Biochemist: What surface does this minibinder cover on its target, a thioesterase from Pseudomonadota?

Target: MKFSLPQKKVFLHSSNITVNWGDMDALGHVNNTMYFRYMETARVNWLNSLGIKLGENNQSFIIVNAFCEFLAPLTYPQTLEIKTFISKMGNTSIDISHDLEIEDQDQKPNLIANGFVTCVWFDFKENKSASLPTVLTDLFRNLK

Starting binder: GKYDITVREEINPNGSRSFTILIESEEFALQVEWFLDNPHIEYGSREDVLEFVFDVLDYLGIDDPDLRERVRRAIFES

In silico complex, binder last:
Amino acid sequence: MKFSLPQKKVFLHSSNITVNWGDMDALGHVNNTMYFRYMETARVNWLNSLGIKLGENNQSFIIVNAFCEFLAPLTYPQTLEIKTFISKMGNTSIDISHDLEIEDQDQKPNLIANGFVTCVWFDFKENKSASLPTVLTDLFRNLK
Amino acid sequence: GKYDITVREEINPNGSRSFTILIESEEFALQVEWFLDNPHIEYGSREDVLEFVFDVLDYLGIDDPDLRERVRRAIFES
């Protein structure tokens, strides 16, 4: 299947996430795997803001694919602003993008990474994909 | 070329599987992941992973035939 990556994206939510000292590896920088965890936290924060509870009724998002482009290192003590965007919505899937930003000393946002994820709404009892929660489909029906 | 490529296939502690491609240069790093959160879901072959990586490279404007061939080899080596 050929994926159509986003050329246009719509802002959804912003989360502030604190880098903890323990997130750094022996080289003194945040490990690449932590970037994906920060992005996951931002998505969960967004879904919580909509009242969507993952795992309820044996249903949750699964991730099919993702990427992260690492542009600058992270260290403790930094605070990320992670912006969450939608670029595509299907019947059972949603494509989400993230911008990971840190305010530099000039108080300008500095993009240190960007990411992408395809999420599929899945029914673990029936072992198949399922239609997205109506909260999400209603939300995007009202986006212009 | 100028890229270092690492490819791994892992079973995560929660039972999900991931296929990870890391492409590094002096200017940036790119990590691409293909996730299977349920072992009973058949999401793609190594060819689907390769197509996704190539789509990501296209999206990022990376047009390097030697890189693409090396990625192909790394994904299909057992």

Structural biologist: Mainly the target's strand from I62 to F70, which pairs with the binder's third strand, and its N-terminal loop, beside the binder's first helix. All structures and binding effects here are predictions, not experimental findings.

Biochemist: Do E33R, D37E and F52Y together compromise recognition of the target?

Structural biologist: Yes, predicted recognition is compromised. The binder docks differently: R33 forms a salt bridge with target E69, residue 37 leaves target I62 and I63, and residue 52 abandons target F3 and F116 for F36 and F70. We keep the starting design as the parent.

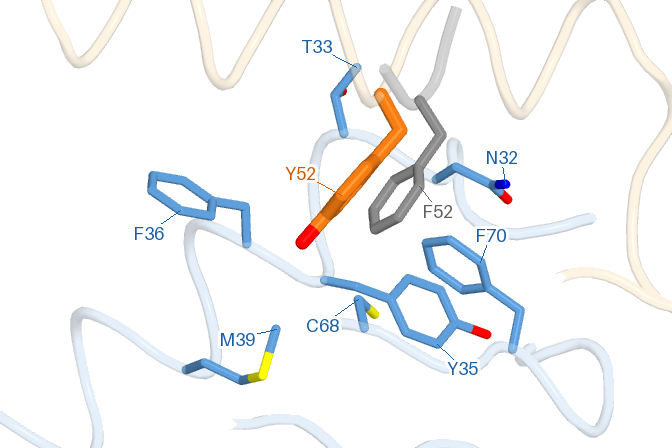
F52Y near target F36 and F70, with the old binder overlaid on the new pose (old side chain gray, new orange, target residues blue). Only one of the repeated predictions is pictured each time, with dashes for its possible hydrogen bonds; the text follows the consensus of the predictions, so the two can differ.

Biochemist: What happens to binding in the D55A variant?

Structural biologist: It likely goes up sharply, making this the parent. The helix aspartate lay against target K2; alanine only grazes target L5. The strand pairing slips two residues, so binder E27 replaces A29 opposite target F70. A small, uncharged side chain may let the helix settle more comfortably.

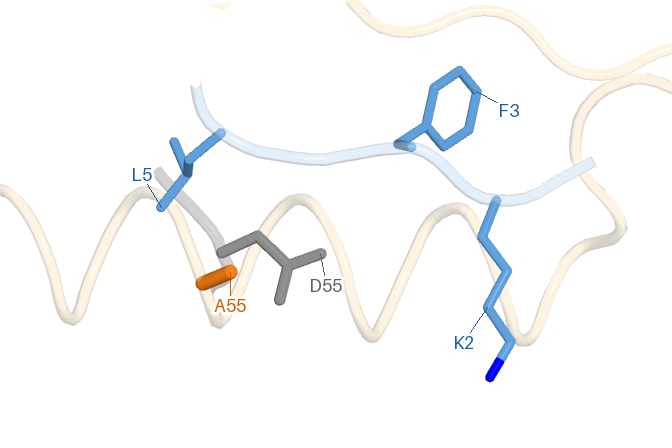
D55A beside target K2, F3 and L5.

Biochemist: Are A29M, Y43W and L60R a help, a hindrance or neither?

Structural biologist: A large predicted hindrance. R60 gains a salt bridge to target E69 but loses leucine's contact with F67. Loop residue 43 covers less target surface, and M29 pairs with target F70, as in the original register. No single culprit is isolated.

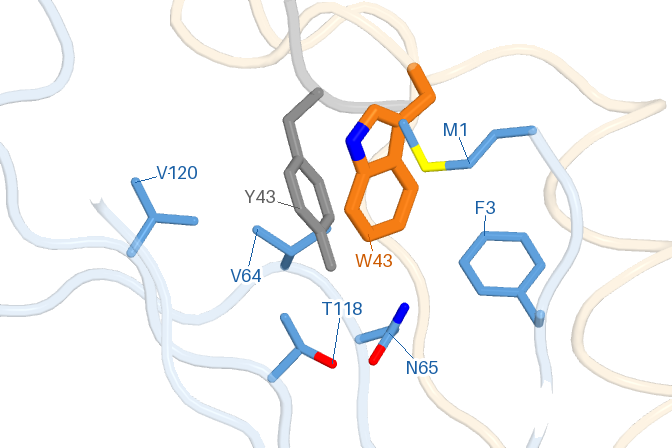
Y43W near target F3 and V64.

Biochemist: Judge the E33I variant: does binding drop?

Structural biologist: No, it holds steady in the model, and the parent stays. Both residues touch target V64 and hydrogen-bond to it through the backbone, which needs no particular side chain.

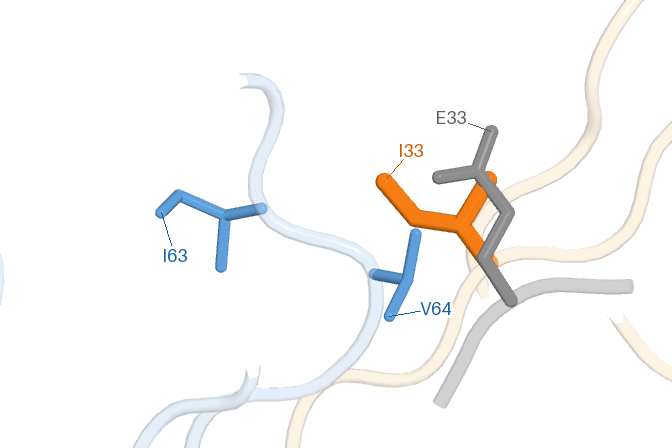
E33I beside target I63 and V64.

Biochemist: What's the binding verdict on E42H, F52E, V56A and L60P?

Structural biologist: Very unfavorable: much weaker predicted binding, with no reliable placement. In the parent, E42 bonds to the backbone of target M1, F52 lies against target F3 and F116, and V56 and L60 cover target F67. Charge, lost bulk and a helix-breaking proline could each hurt.

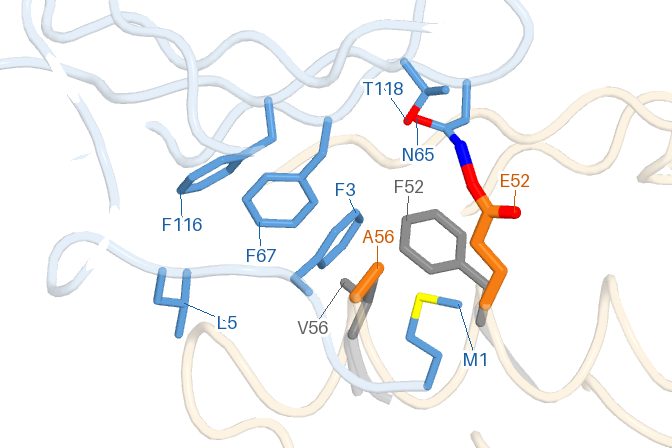
F52E and V56A, with target F3, F67 and F116.

Biochemist: Do F28Y, L30F and F52L compromise recognition?

Structural biologist: Yes, severely, by prediction. Strand residues 28 and 30 still reach target F67, but L52 retains only target N65, losing F3, S4 and F116. The missing aromatic ring is a plausible cause, though not an isolated one.

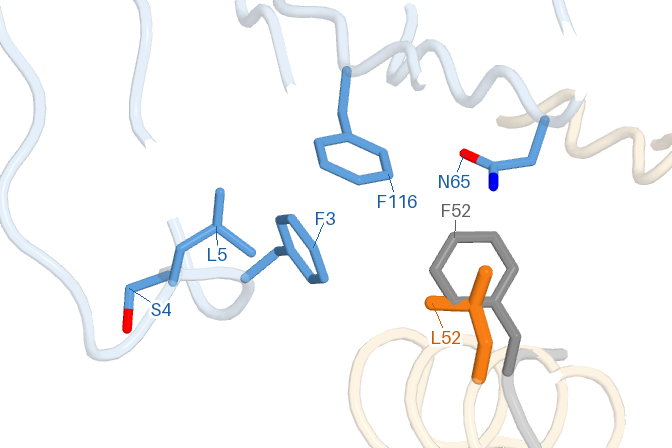
F52L near target F3, N65 and F116.

Biochemist: What happens with F28W, N38T, F52W and A55F?

Structural biologist: Binding likely goes down. W28 adds target E69, T38 meets target F122, W52 keeps most of its neighbors, and F55 spreads across target F3 to L5. Yet binder Y59 and L60 lose contacts, so perhaps the larger rings displace the helix.

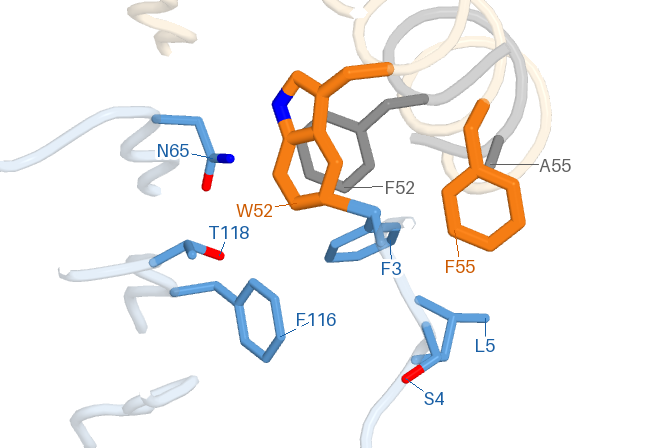
F52W and A55F near target F3, L5 and F116.

Biochemist: Your verdict on A55V alone?

Structural biologist: A major hindrance, the model says. Valine touches more of the target, M1 and F3 through L5, and the strand returns to its original register. I infer that this spot prefers alanine's small size; a β-branched residue also suits a helix less well.

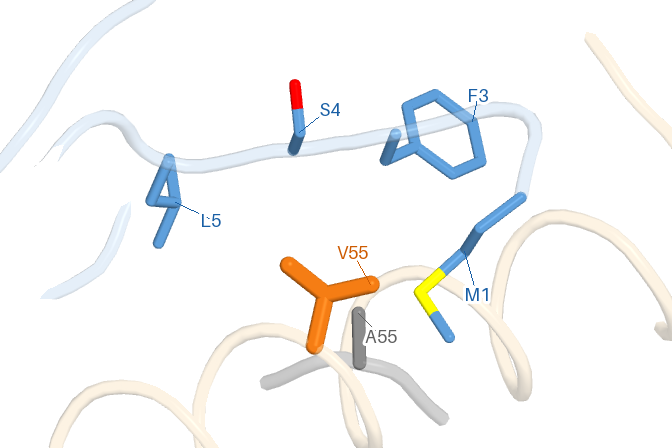
A55V against target M1, F3, S4 and L5.

Biochemist: Judge Y43K: does binding drop?

Structural biologist: No, predicted binding holds steady. Tyrosine lay across target M1, F3, V64, T118 and V120, whereas lysine only brushes D95 and T118. Those ring contacts seem dispensable, though the parent is unchanged.

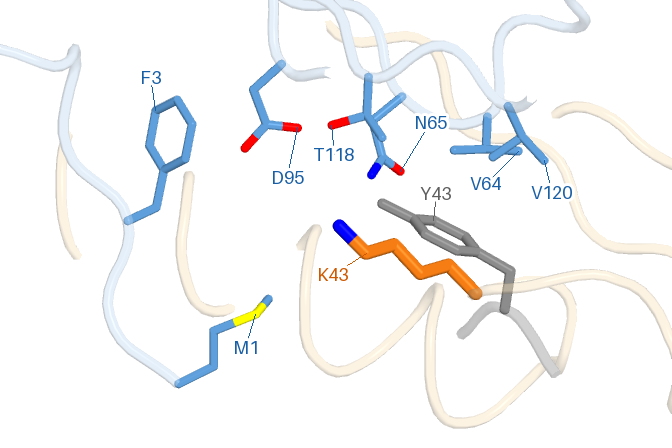
Y43K near target D95, T118 and V120.

Biochemist: What's the verdict on E26H, E27D and D48E?

Structural biologist: Indifferent: no real change is predicted, so none is kept. Loop residue 27 retains its backbone bond to target F70, residue 26 stays peripheral, and helix residue 48 loses only a faint touch on the target's N-terminus.

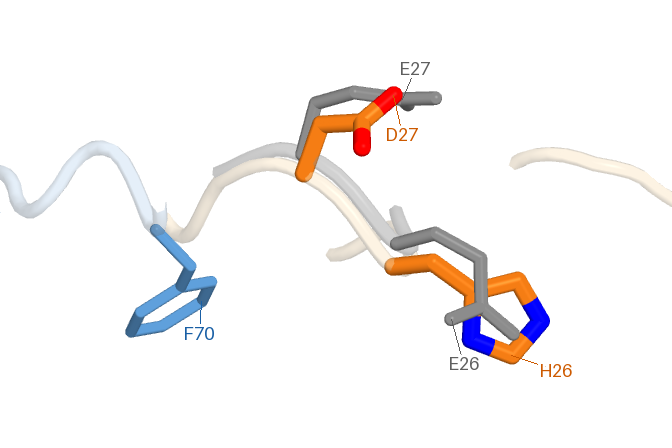
E27D and E26H near target F70.

Biochemist: Do F28Y, Q31F, I41L and A55I compromise recognition?

Structural biologist: Yes, badly, in the prediction. The original register returns, with F31 against target F36 and F70. Y28 hydrogen-bonds to target E69, L41 loosens from target F122, and I55 presses on target F3 and L5. That branched residue echoes A55V, but the others may share responsibility.

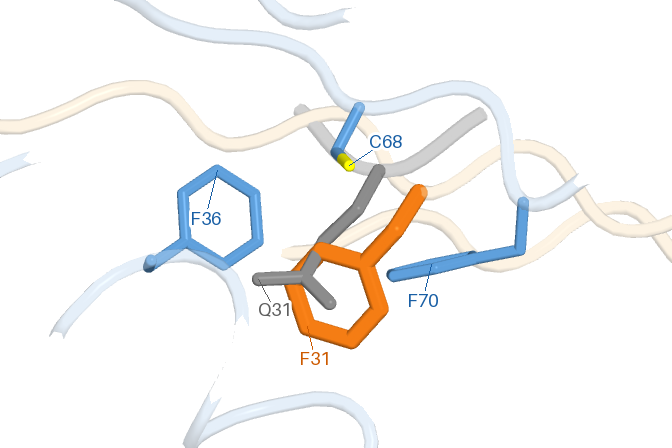
Q31F near target F36, C68 and F70, with the old binder overlaid on the new pose.

Biochemist: What happens with F28I, A29V, Q31V and Y43L?

Structural biologist: Binding likely falls. Residue 28 leaves target F67, and L43 retains only target V64. The strand again takes its original register, with both valines touching target F70, but those hydrophobic contacts apparently don't compensate.

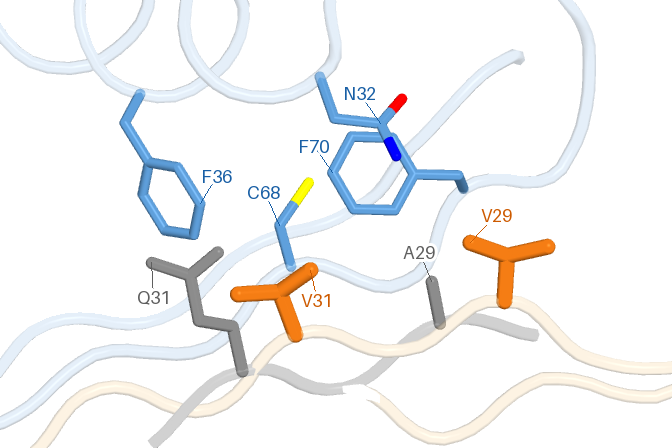
A29V and Q31V near target F36 and F70, with the old binder overlaid on the new pose.

Biochemist: Is Y43D a help or a hindrance?

Structural biologist: Neither, really, as modelled, and we leave it behind. Aspartate makes no lasting contact with the target. Since either charge is tolerated, this parent seems to depend little on the tyrosine.

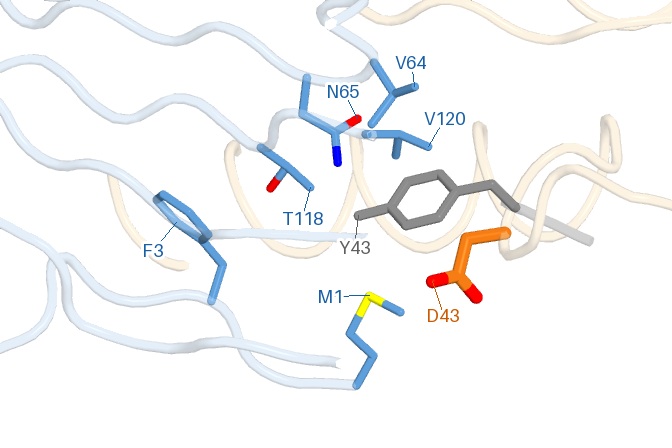
Y43D near target F3, V64 and V120.

Biochemist: Judge Q31M, W34Y and N38V: does binding drop?

Structural biologist: No, predicted binding climbs, and this becomes the parent. The original register returns. Residue 31, previously just backbone-bonded to target A66, now pairs with C68 and rests against T33, F36 and F70; flexible, nonpolar methionine plausibly suits those rings. Y34 reaches target F3 and N65, where tryptophan had no stable partner, and V38 skims target I62. Credit can't be divided, and the register alone can't explain it, since poorer variants share it.

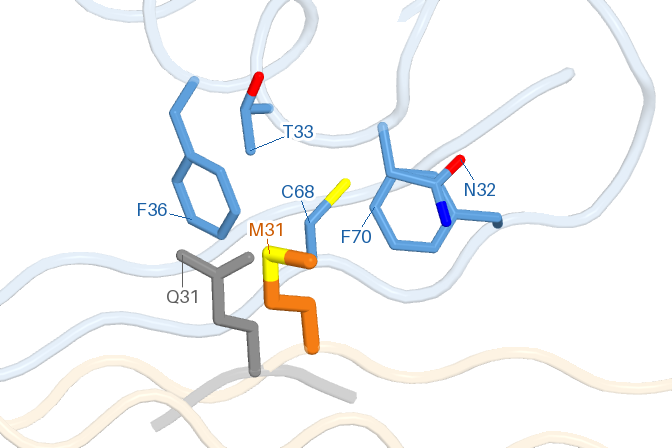
Q31M among target T33, F36 and F70, with the old binder overlaid on the new pose.

Biochemist: What's the verdict on A29K, H40A, I41N and R68K?

Structural biologist: Favorable: stronger predicted binding, so all four enter the parent. K29 keeps alanine's hold on target F70 and adds a hydrogen bond to N32. Loop residue 40 trades target K128 for hydrophobic I62, V120 and F122, perhaps because alanine fits closer. N41 keeps target V64 but loses V120, and K68, in the second helix, stays off the interface.

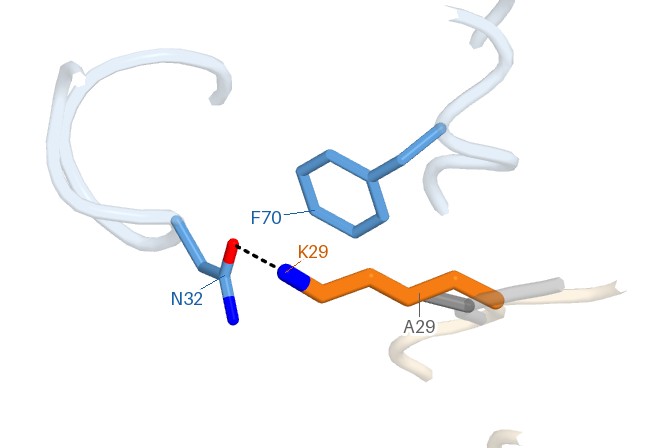
A29K beside target N32 and F70.

Biochemist: Do F28K, M31Q, Y34F and F35Y compromise recognition?

Structural biologist: Yes, predicted recognition suffers greatly. The binder moves, residues 28 and 31 lose the target, and 34 and 35 merely graze target V64 and N65. The backbone bonds from 31 and 35 disappear, suggesting that the strand pairing loosens.

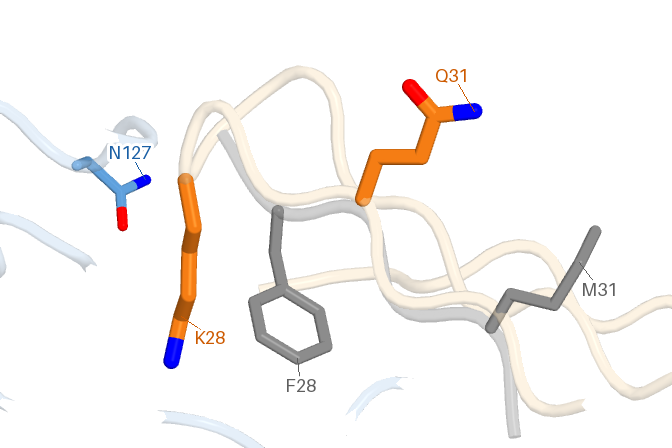
M31Q and F28K, with target N127 and the old binder overlaid on the new pose.

Biochemist: What happens with D48Y, F52Y and Y59W?

Structural biologist: Binding likely plummets, and no trustworthy complex emerges. D48Y removes the charge that paired with target K2. F52Y adds a hydroxyl near target F3 and F116, and Y59W enlarges a ring that lay against target L5, P6 and F67. Any could disturb the helix's fit.

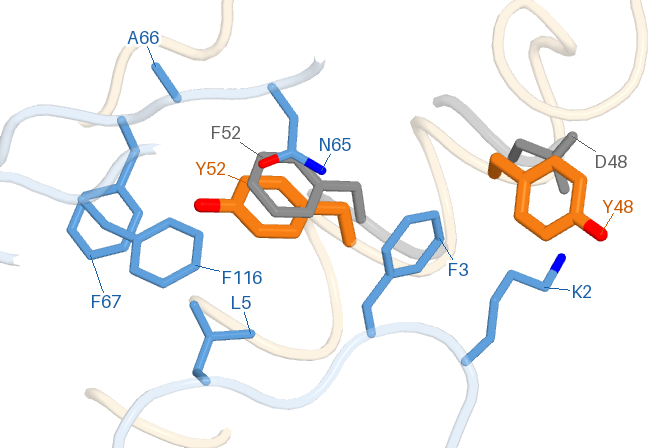
F52Y and D48Y near target K2, F3 and F116, with the variant overlaid on the parent's pose.

Biochemist: Which design comes out best overall?

Structural biologist: The one carrying A29K, Q31M, W34Y, N38V, H40A, I41N, D55A and R68K. Its predicted binding far exceeds the starting design's, with a confidently modelled interface.

Final binder: GKYDITVREEINPNGSRSFTILIESEEFKLMVEYFLDVPANEYGSREDVLEFVFAVLDYLGIDDPDLKERVRRAIFES

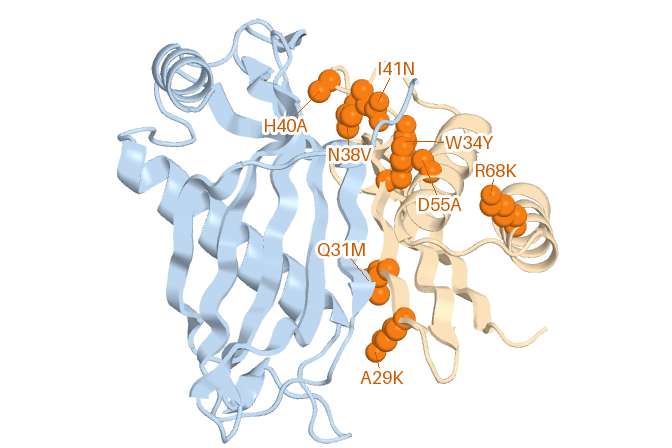
The final complex, with the target pale blue, the binder pale orange and side chains that differ from the start as orange spheres.

Biochemist: So what does this target want from a binder?

Structural biologist: The predictions favor a strand whose residues 29, 31, 33 and 35 pair with the backbone of target F70, C68, A66 and V64. They favor methionine at 31 against target F36 and F70, tyrosine at 34 by target F3, a hydrogen-bonding lysine at 29 and a small residue at 40, although these arrived in groups.

On the helix, they favor F52 against target F3 and F116, hydrophobic V56, Y59 and L60 along target F67 and its neighbors, and acidic D48 and E51 beside target K2. Alanine at 55 has the clearest individual support. Avoid aspartate or bulky, branched residues there, and be wary of replacing F52: every variant that did so fared worse, though always alongside other substitutions.